Biochemist: The target is a desulfoferrodoxin ferrous iron-binding domain-containing protein from Candidatus Portnoybacteria: MLISFPENPEKLTAFEKMHIPAVWLLGSQIKVTVGEKPHLMMPNHFIEWIELYDGEECLARVELRPQQKAEFIVDIGGRVGYFKARALCSQHGLWQSGWR

The starting nanobody, numbered sequentially along its chain, is: QVQLVESGGGLVQAGGSLRLSCAASGNIYRINSMGWYRQTPGSQRELVATIAMGPGSSAGNTNYVDSVKGRFTISGDNAKNTVYLQMSSLKPEDTAVYYCNLRATLRGNGVTIYYWGQGTQVTVSS

Co-folded model of the target and the binder:
Amino acid sequence: MLISFPENPEKLTAFEKMHIPAVWLLGSQIKVTVGEKPHLMMPNHFIEWIELYDGEECLARVELRPQQKAEFIVDIGGRVGYFKARALCSQHGLWQSGWR
Amino acid sequence: QVQLVESGGGLVQAGGSLRLSCAASGNIYRINSMGWYRQTPGSQRELVATIAMGPGSSAGNTNYVDSVKGRFTISGDNAKNTVYLQMSSLKPEDTAVYYCNLRATLRGNGVTIYYWGQGTQVTVSS
């Protein structure tokens, strides 16, 4: 499956802002949203799942249905890592964040 | 938010016993299953045991990797959102980091989440 990346990581298009997951480090918590701008969650066009990684290790996965918000929060305690997220759009494929 | 707290690991001599615990907390509507996986450096994380904790006829069903059958017992406590792994007759090859795994339905958004603990080291000396 082909992973989509931003064309310019410092200036995302509106389309990229809705598909590229945003990873927020909030003390002991990580919040992941898809994306920085909310993606549609309709029966024929929605984010199917979001995965959070620490390096190559999948830390969390959420499976979504239409009309659910494409987001979640986990508490990682004192874990120190190098985080990224992936998300699958039903129409526009697989998208990945930068590292945080 | 969802949190997993593992405990019970440590150093033990071959033939000994340990009991691992993993407590889930946060905005959990319902736990579907919990389990334990283990990993040694350079290897993929492998299943040890799982237990179904959701409602229905499958509740309480367990699954074990062959190498631990008869030695390890998984159990759950739905009132405490906690899973236990009783490890007996431990062998040096059981040495690994043991990771708790949670499959749950969250309150509010109602999504299904799969979440991994930070791991607890089990070291079995000969």

Structural biologist: All the structures and binding outcomes here are computational predictions, not measurements.

Biochemist: What does N109T do in the nanobody's CDR3?

Structural biologist: The modelled interface deteriorates sharply. Asn109 packs against the target's Lys69 and hydrogen-bonds to its backbone, while its own backbone bonds to Gln68. Threonine merely grazes Gln68, and the binder's Gly110 and Val111 lose that residue too. The shorter, branched side chain probably cannot anchor this turn.

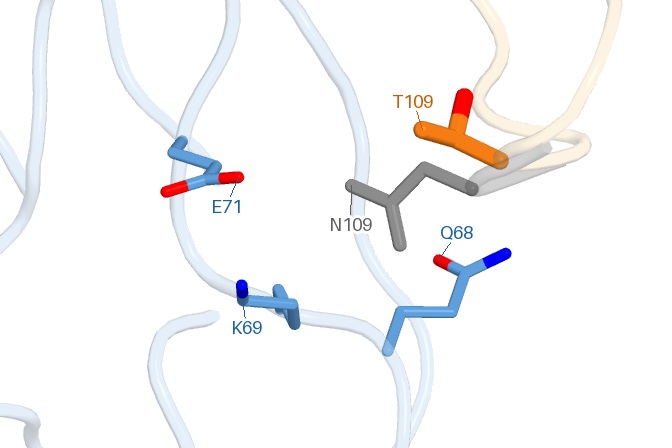
N109T near the target's Gln68, Lys69 and Glu71, with the old side chain gray, the new one orange and target residues blue. Only one of the repeated predictions is pictured each time, with dashes for its possible hydrogen bonds; a bond that most other predictions lack is treated as absent in the text.

Biochemist: And Y114N, further along CDR3?

Structural biologist: Predicted binding is greatly reduced. Tyr114 pairs backbone to backbone with the target's Arg61 and lies against Arg61 and Glu63. The mutant has no reliable pose, perhaps because asparagine is too small to cover those long side chains.

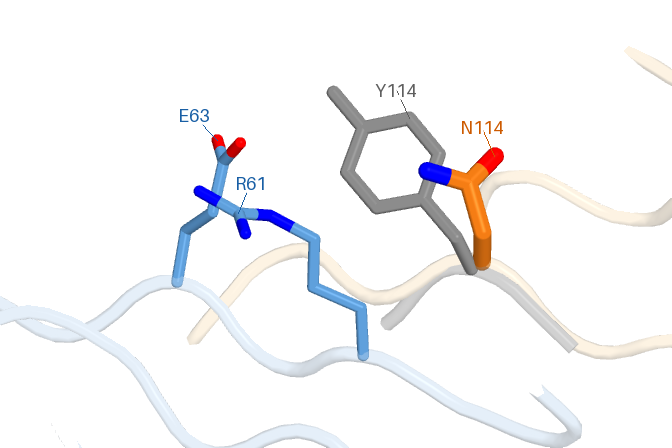
Y114N overlaid on the earlier pose, beside the target's Arg61 and Glu63.

Biochemist: What about Y114F?

Structural biologist: It is predicted to weaken binding. Phenylalanine lacks only the hydroxyl and keeps the same backbone pairing and packing, so the contacts don't explain the loss.

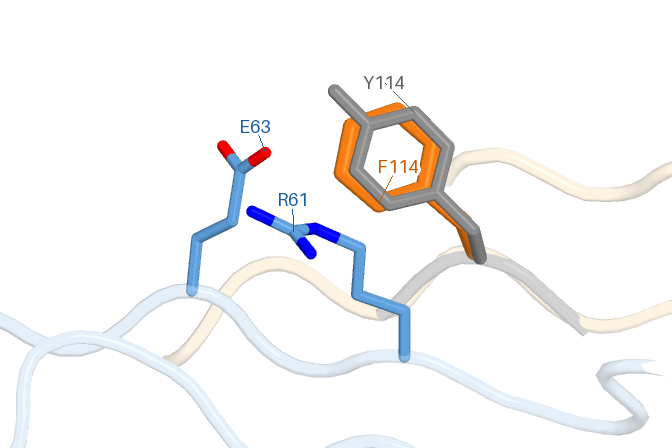
Y114F with the target's Arg61 and Glu63.

Biochemist: How does N109S/G110Y fare?

Structural biologist: It is predicted to be very damaging. Both original residues bond to the target's Gln68 through their backbones, but the mutant cannot be placed with confidence. Losing the amide or replacing flexible glycine with a bulky ring could each disturb the turn.

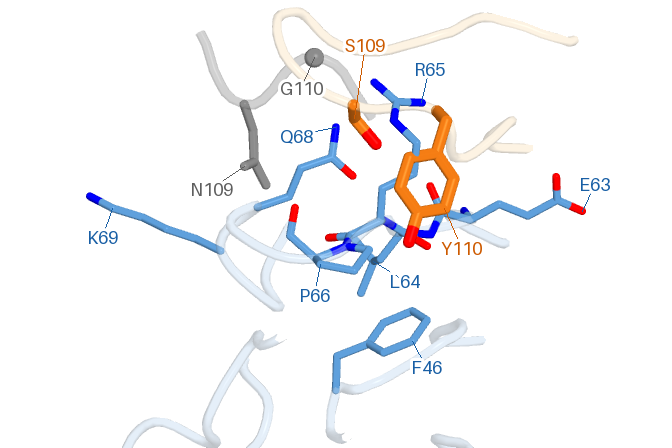
N109S/G110Y overlaid on the earlier pose, near target residues including Leu64, Gln68 and Lys69.

Biochemist: What happens with Y114D?

Structural biologist: The modelled interface deteriorates badly, leaving no dependable pose. Aspartate might seem a partner for the target's Arg61, but it removes the ring's packing surface and brings negative charge near Glu63.

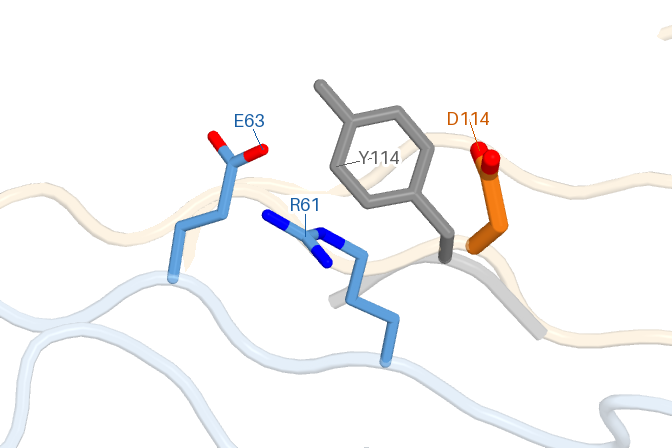
Y114D superimposed on the earlier pose, with the target's Arg61 and Glu63.

Biochemist: And the combination N109D/Y114D?

Structural biologist: Predicted binding is again far lower, and the pose is uncertain. Aspartate at 109 cannot donate a side-chain hydrogen bond as asparagine can, but Y114D is so damaging alone that this says little about N109D.

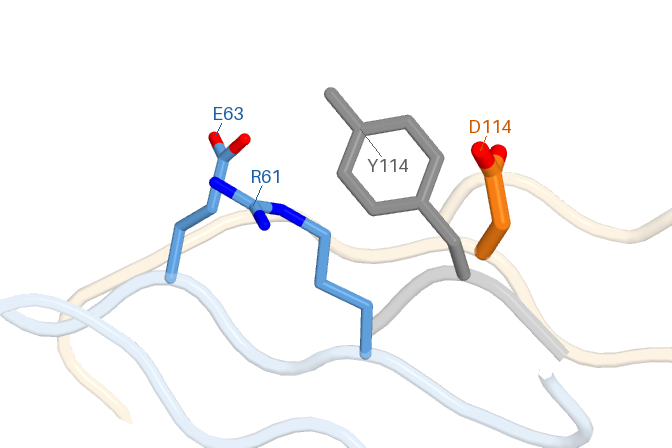
Y114D in the double mutant, overlaid on the earlier pose beside the target's Arg61 and Glu63.

Biochemist: What does Y114E give?

Structural biologist: It is predicted to weaken binding severely. No trustworthy pose emerges, so a longer acid apparently does no better at replacing the ring against the target's Arg61 and Glu63. The starting design remains the running best.

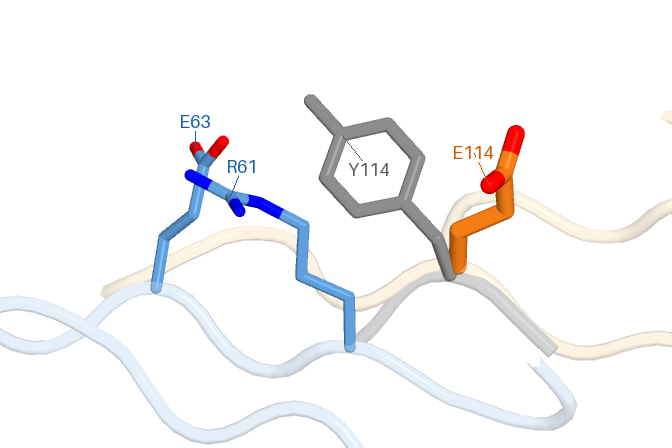
Y114E placed on the earlier pose, near the target's Arg61 and Glu63.

Biochemist: How about V111A, also in CDR3?

Structural biologist: The modelled interface improves, making this the running best. Valine packs against the target's Val62, Leu64 and Gln68, whereas alanine only brushes them and Glu63. The binder's Asn109 now bonds to the backbone of Glu71 as well as Lys69, so a smaller side chain may let the turn settle more favorably.

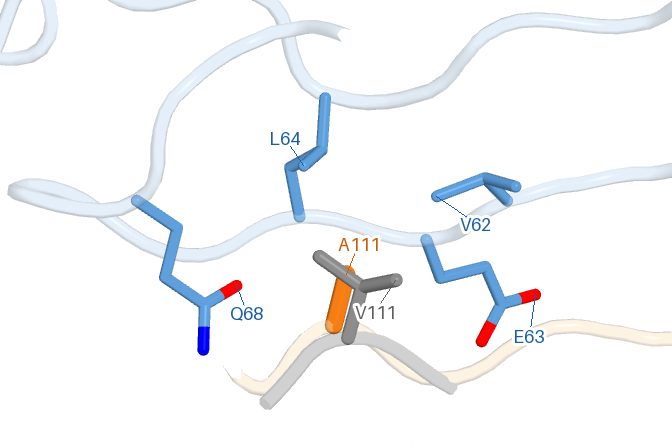
V111A among the target's Val62, Glu63, Leu64 and Gln68.

Biochemist: With Ala111 carried forward, what does Y114Q do?

Structural biologist: Predicted binding is reduced. In this background Tyr114 packs against the target's Glu63. Glutamine preserves the backbone pairing with Arg61 but loses that packing, presumably for want of a broad, flat surface.

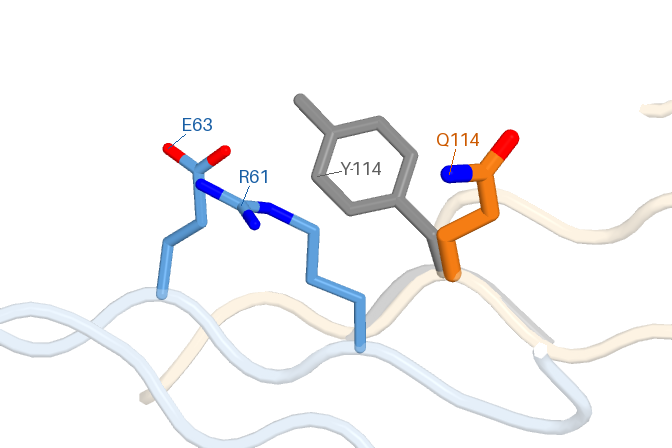
Y114Q beside the target's Arg61 and Glu63.

Biochemist: And N109L/Y115M?

Structural biologist: That pair is predicted to be damaging. Leucine gives up the bonds to the target's Lys69 and Glu71 backbone and contacts Gln68 instead. At CDR3 position 115, methionine keeps tyrosine's packing on Ala60 and Val74, but loses Leu59 and a hydrogen bond to the Asp75 backbone. The binder's Gly110 and Ile113 also lose contacts, and neither substitution can be singled out.

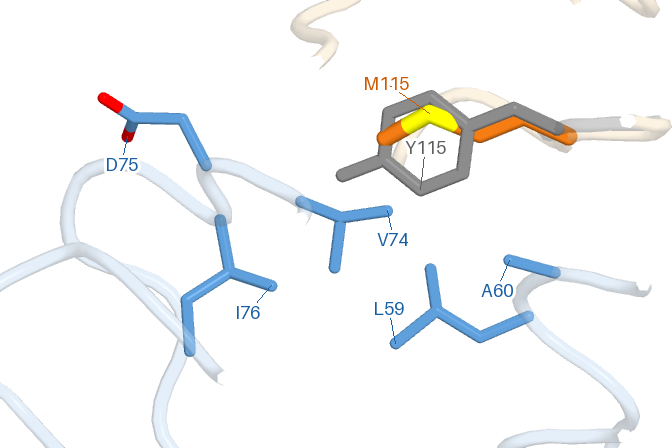
Y115M in the double mutant, with the target's Leu59, Ala60, Val74, Asp75 and Ile76.

Biochemist: What about T112S/I113D, in the same loop?

Structural biologist: Predicted binding drops steeply. Thr112 pairs its backbone with the target's Glu63, and Ile113 rests on Val62, but the mutant has no credible pose. Both substitutions remove branched residues that favor strands, and aspartate puts charge against a nonpolar surface. Either could contribute.

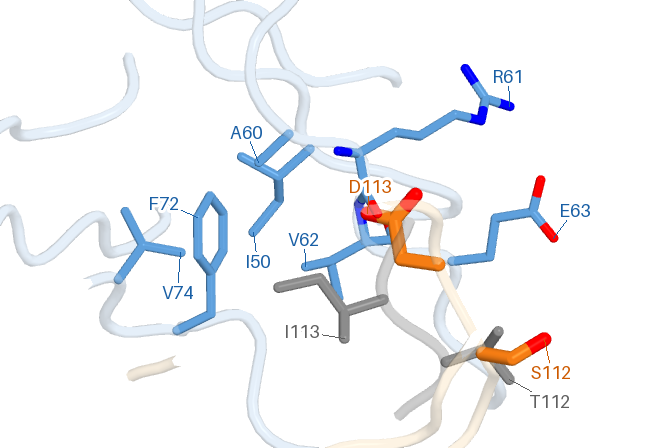
T112S/I113D overlaid on the earlier pose, near target residues including Val62, Glu63 and Phe72.

Biochemist: How does Y114F/Y115F compare?

Structural biologist: It is predicted to strengthen binding and becomes the running best. Phe114 keeps the backbone pairing and packs against the target's Arg61 as well as Glu63. Phe115 stays on nonpolar Ala60 and Val74, which plausibly suit it, though the Leu59 contact and Asp75 bond disappear. Y114F alone was unfavorable in the Val111 background, so the gain may depend on Phe115, Ala111 or both.

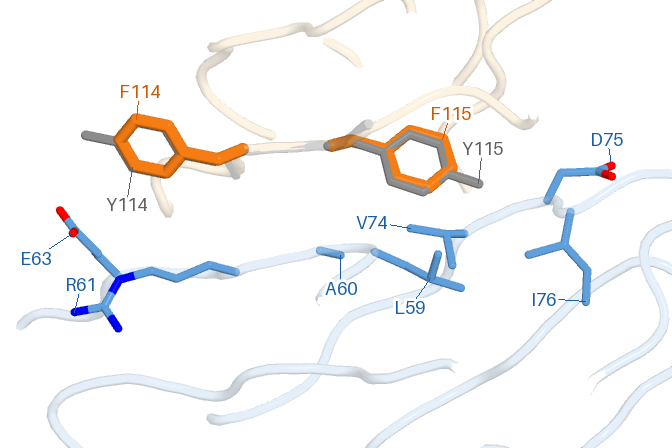
Y114F/Y115F with target residues including Ala60, Arg61, Glu63 and Val74.

Biochemist: Keeping both phenylalanines, what does N109Y do?

Structural biologist: The modelled interface deteriorates markedly. Tyrosine lies against the target's Gln67 and Gln68 and makes a backbone bond to the latter, but the bonds to Lys69 and Glu71 vanish. The binder's Gln1, Gly110 and Ile113 lose contacts too, suggesting that the ring shifts the fit.

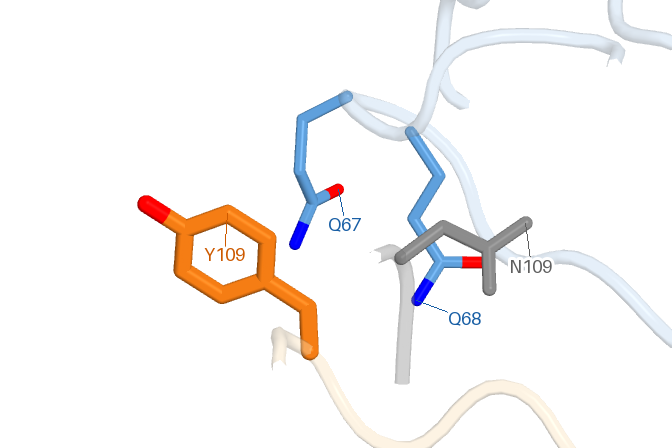
N109Y near the target's Gln67 and Gln68, with the old binder laid onto the new pose.

Biochemist: And the reversion A111V?

Structural biologist: It is predicted to be strongly damaging. Valine regains its packing on the target's Val62, Leu64 and Gln68, yet the binder's Asn109 loses its bond to Glu71. That supports the idea that bulk here compromises the neighboring turn.

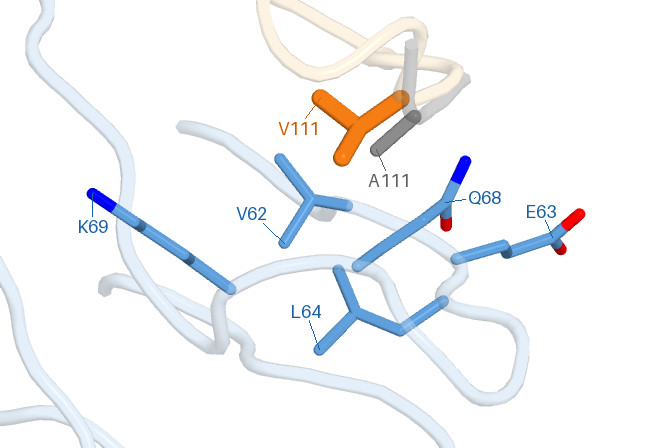
A111V with the target's Val62, Glu63, Leu64, Gln68 and Lys69.

Biochemist: What happens with F115K?

Structural biologist: Predicted binding is much reduced, with no convincing pose. The ring rests on the target's Ala60 and Val74, and lysine's charge is probably costly on that hydrophobic patch, even with Asp75 nearby.

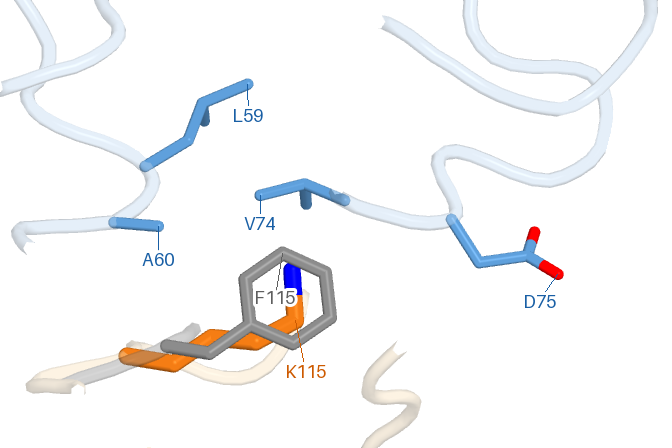
F115K near the target's Leu59, Ala60, Val74 and Asp75.

Biochemist: How about G110I/F114Y?

Structural biologist: This mutant is predicted to weaken binding greatly. Gly110 bonds to the target's Gln68 and Phe114 covers Arg61 and Glu63, but the new pose is unreliable. Tyrosine fitted at 114 earlier, so I suspect isoleucine strains the turn, although nothing isolates that effect.

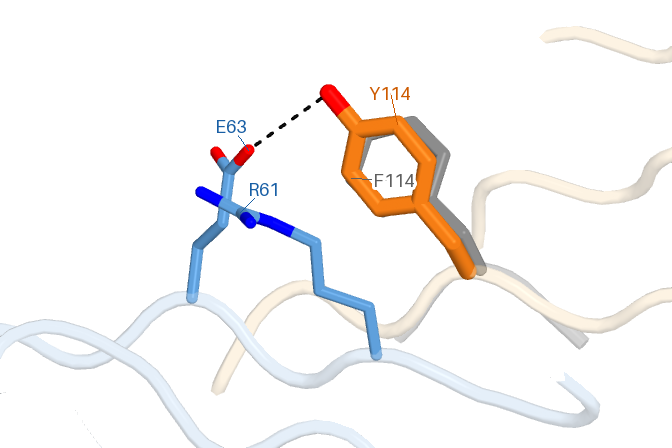
F114Y in the double mutant, beside the target's Arg61 and Glu63.

Biochemist: What does L106F do, earlier in CDR3?

Structural biologist: The modelled interface deteriorates substantially. Leucine scarcely reaches the target's Phe72, while phenylalanine packs on both Phe72 and Val62. However, the binder's Asn109 trades its Lys69 and Glu71 bonds for a backbone bond to Gln68, and Gly110 loses its own. The added bulk seems to displace the turn.

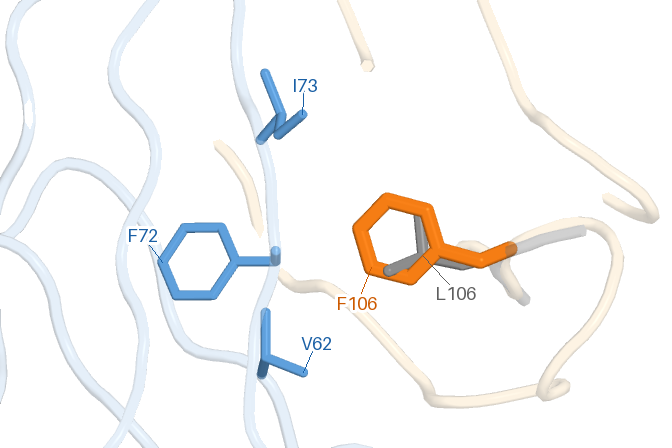
L106F with the target's Val62, Phe72 and Ile73.

Biochemist: And F114W/F115N?

Structural biologist: Predicted binding falls heavily, and the pose is unresolved. Tryptophan may be too large over the target's Arg61 and Glu63, or asparagine too small and polar for Ala60 and Val74. Their effects cannot be separated.

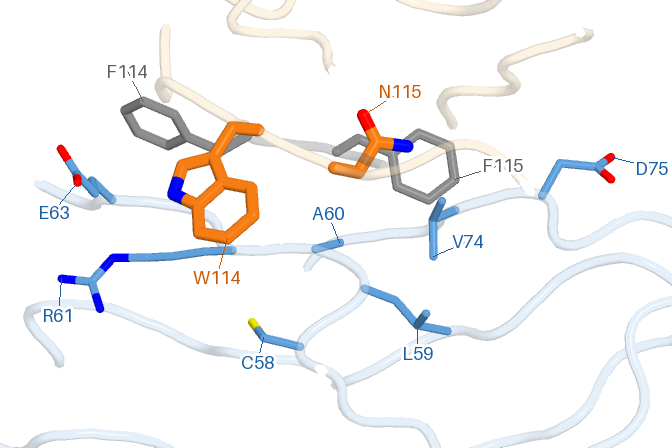
F114W/F115N near target residues including Ala60, Arg61, Glu63 and Val74.

Biochemist: Which design is best overall?

Structural biologist: V111A/Y114F/Y115F, with a confidently modelled interface and far better predicted binding than the start: QVQLVESGGGLVQAGGSLRLSCAASGNIYRINSMGWYRQTPGSQRELVATIAMGPGSSAGNTNYVDSVKGRFTISGDNAKNTVYLQMSSLKPEDTAVYYCNLRATLRGNGATIFFWGQGTQVTVSS

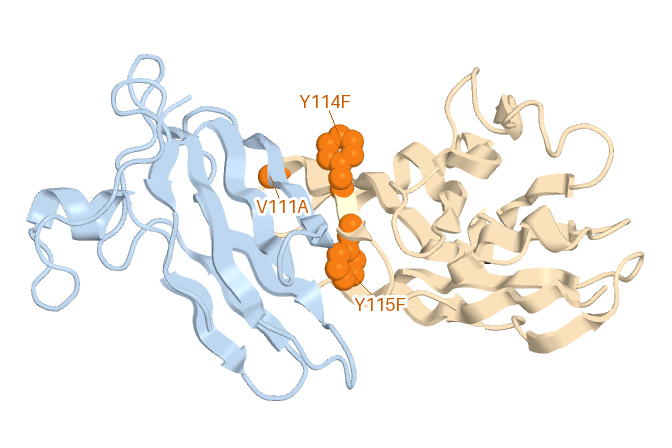
The whole final complex, with the target pale blue, the binder pale orange and side chains differing from the start as orange spheres.

Biochemist: So what does this target want from a binder?

Structural biologist: The predictions favor pairing along its strands. The binder's Thr112, Phe114 and framework Trp116 make backbone bonds with the target's Glu63, Arg61 and Leu59. Framework Val2 pairs with Ile73 and Asp75, flanked by packing from Gln1 and Gln3, while Arg45 forms a salt bridge with the target's Glu57. Those framework positions remain unvaried.

In CDR3, the predictions favor asparagine at 109 to bond with the target's Lys69 and Glu71 backbone, followed by glycine and a small alanine. They favor an aromatic ring at 114 and nonpolar side chains at 113 and 115, over the target's Val62, Ala60 and Val74, with phenylalanine at 114 and 115 preferred as a pair. The evidence for 110, 112 and 113 comes only from double mutants. The models argue against acids or amides at 114, lysine at 115, and extra bulk at 106 or 111, where added packing appears to cost the turn's hydrogen bonding.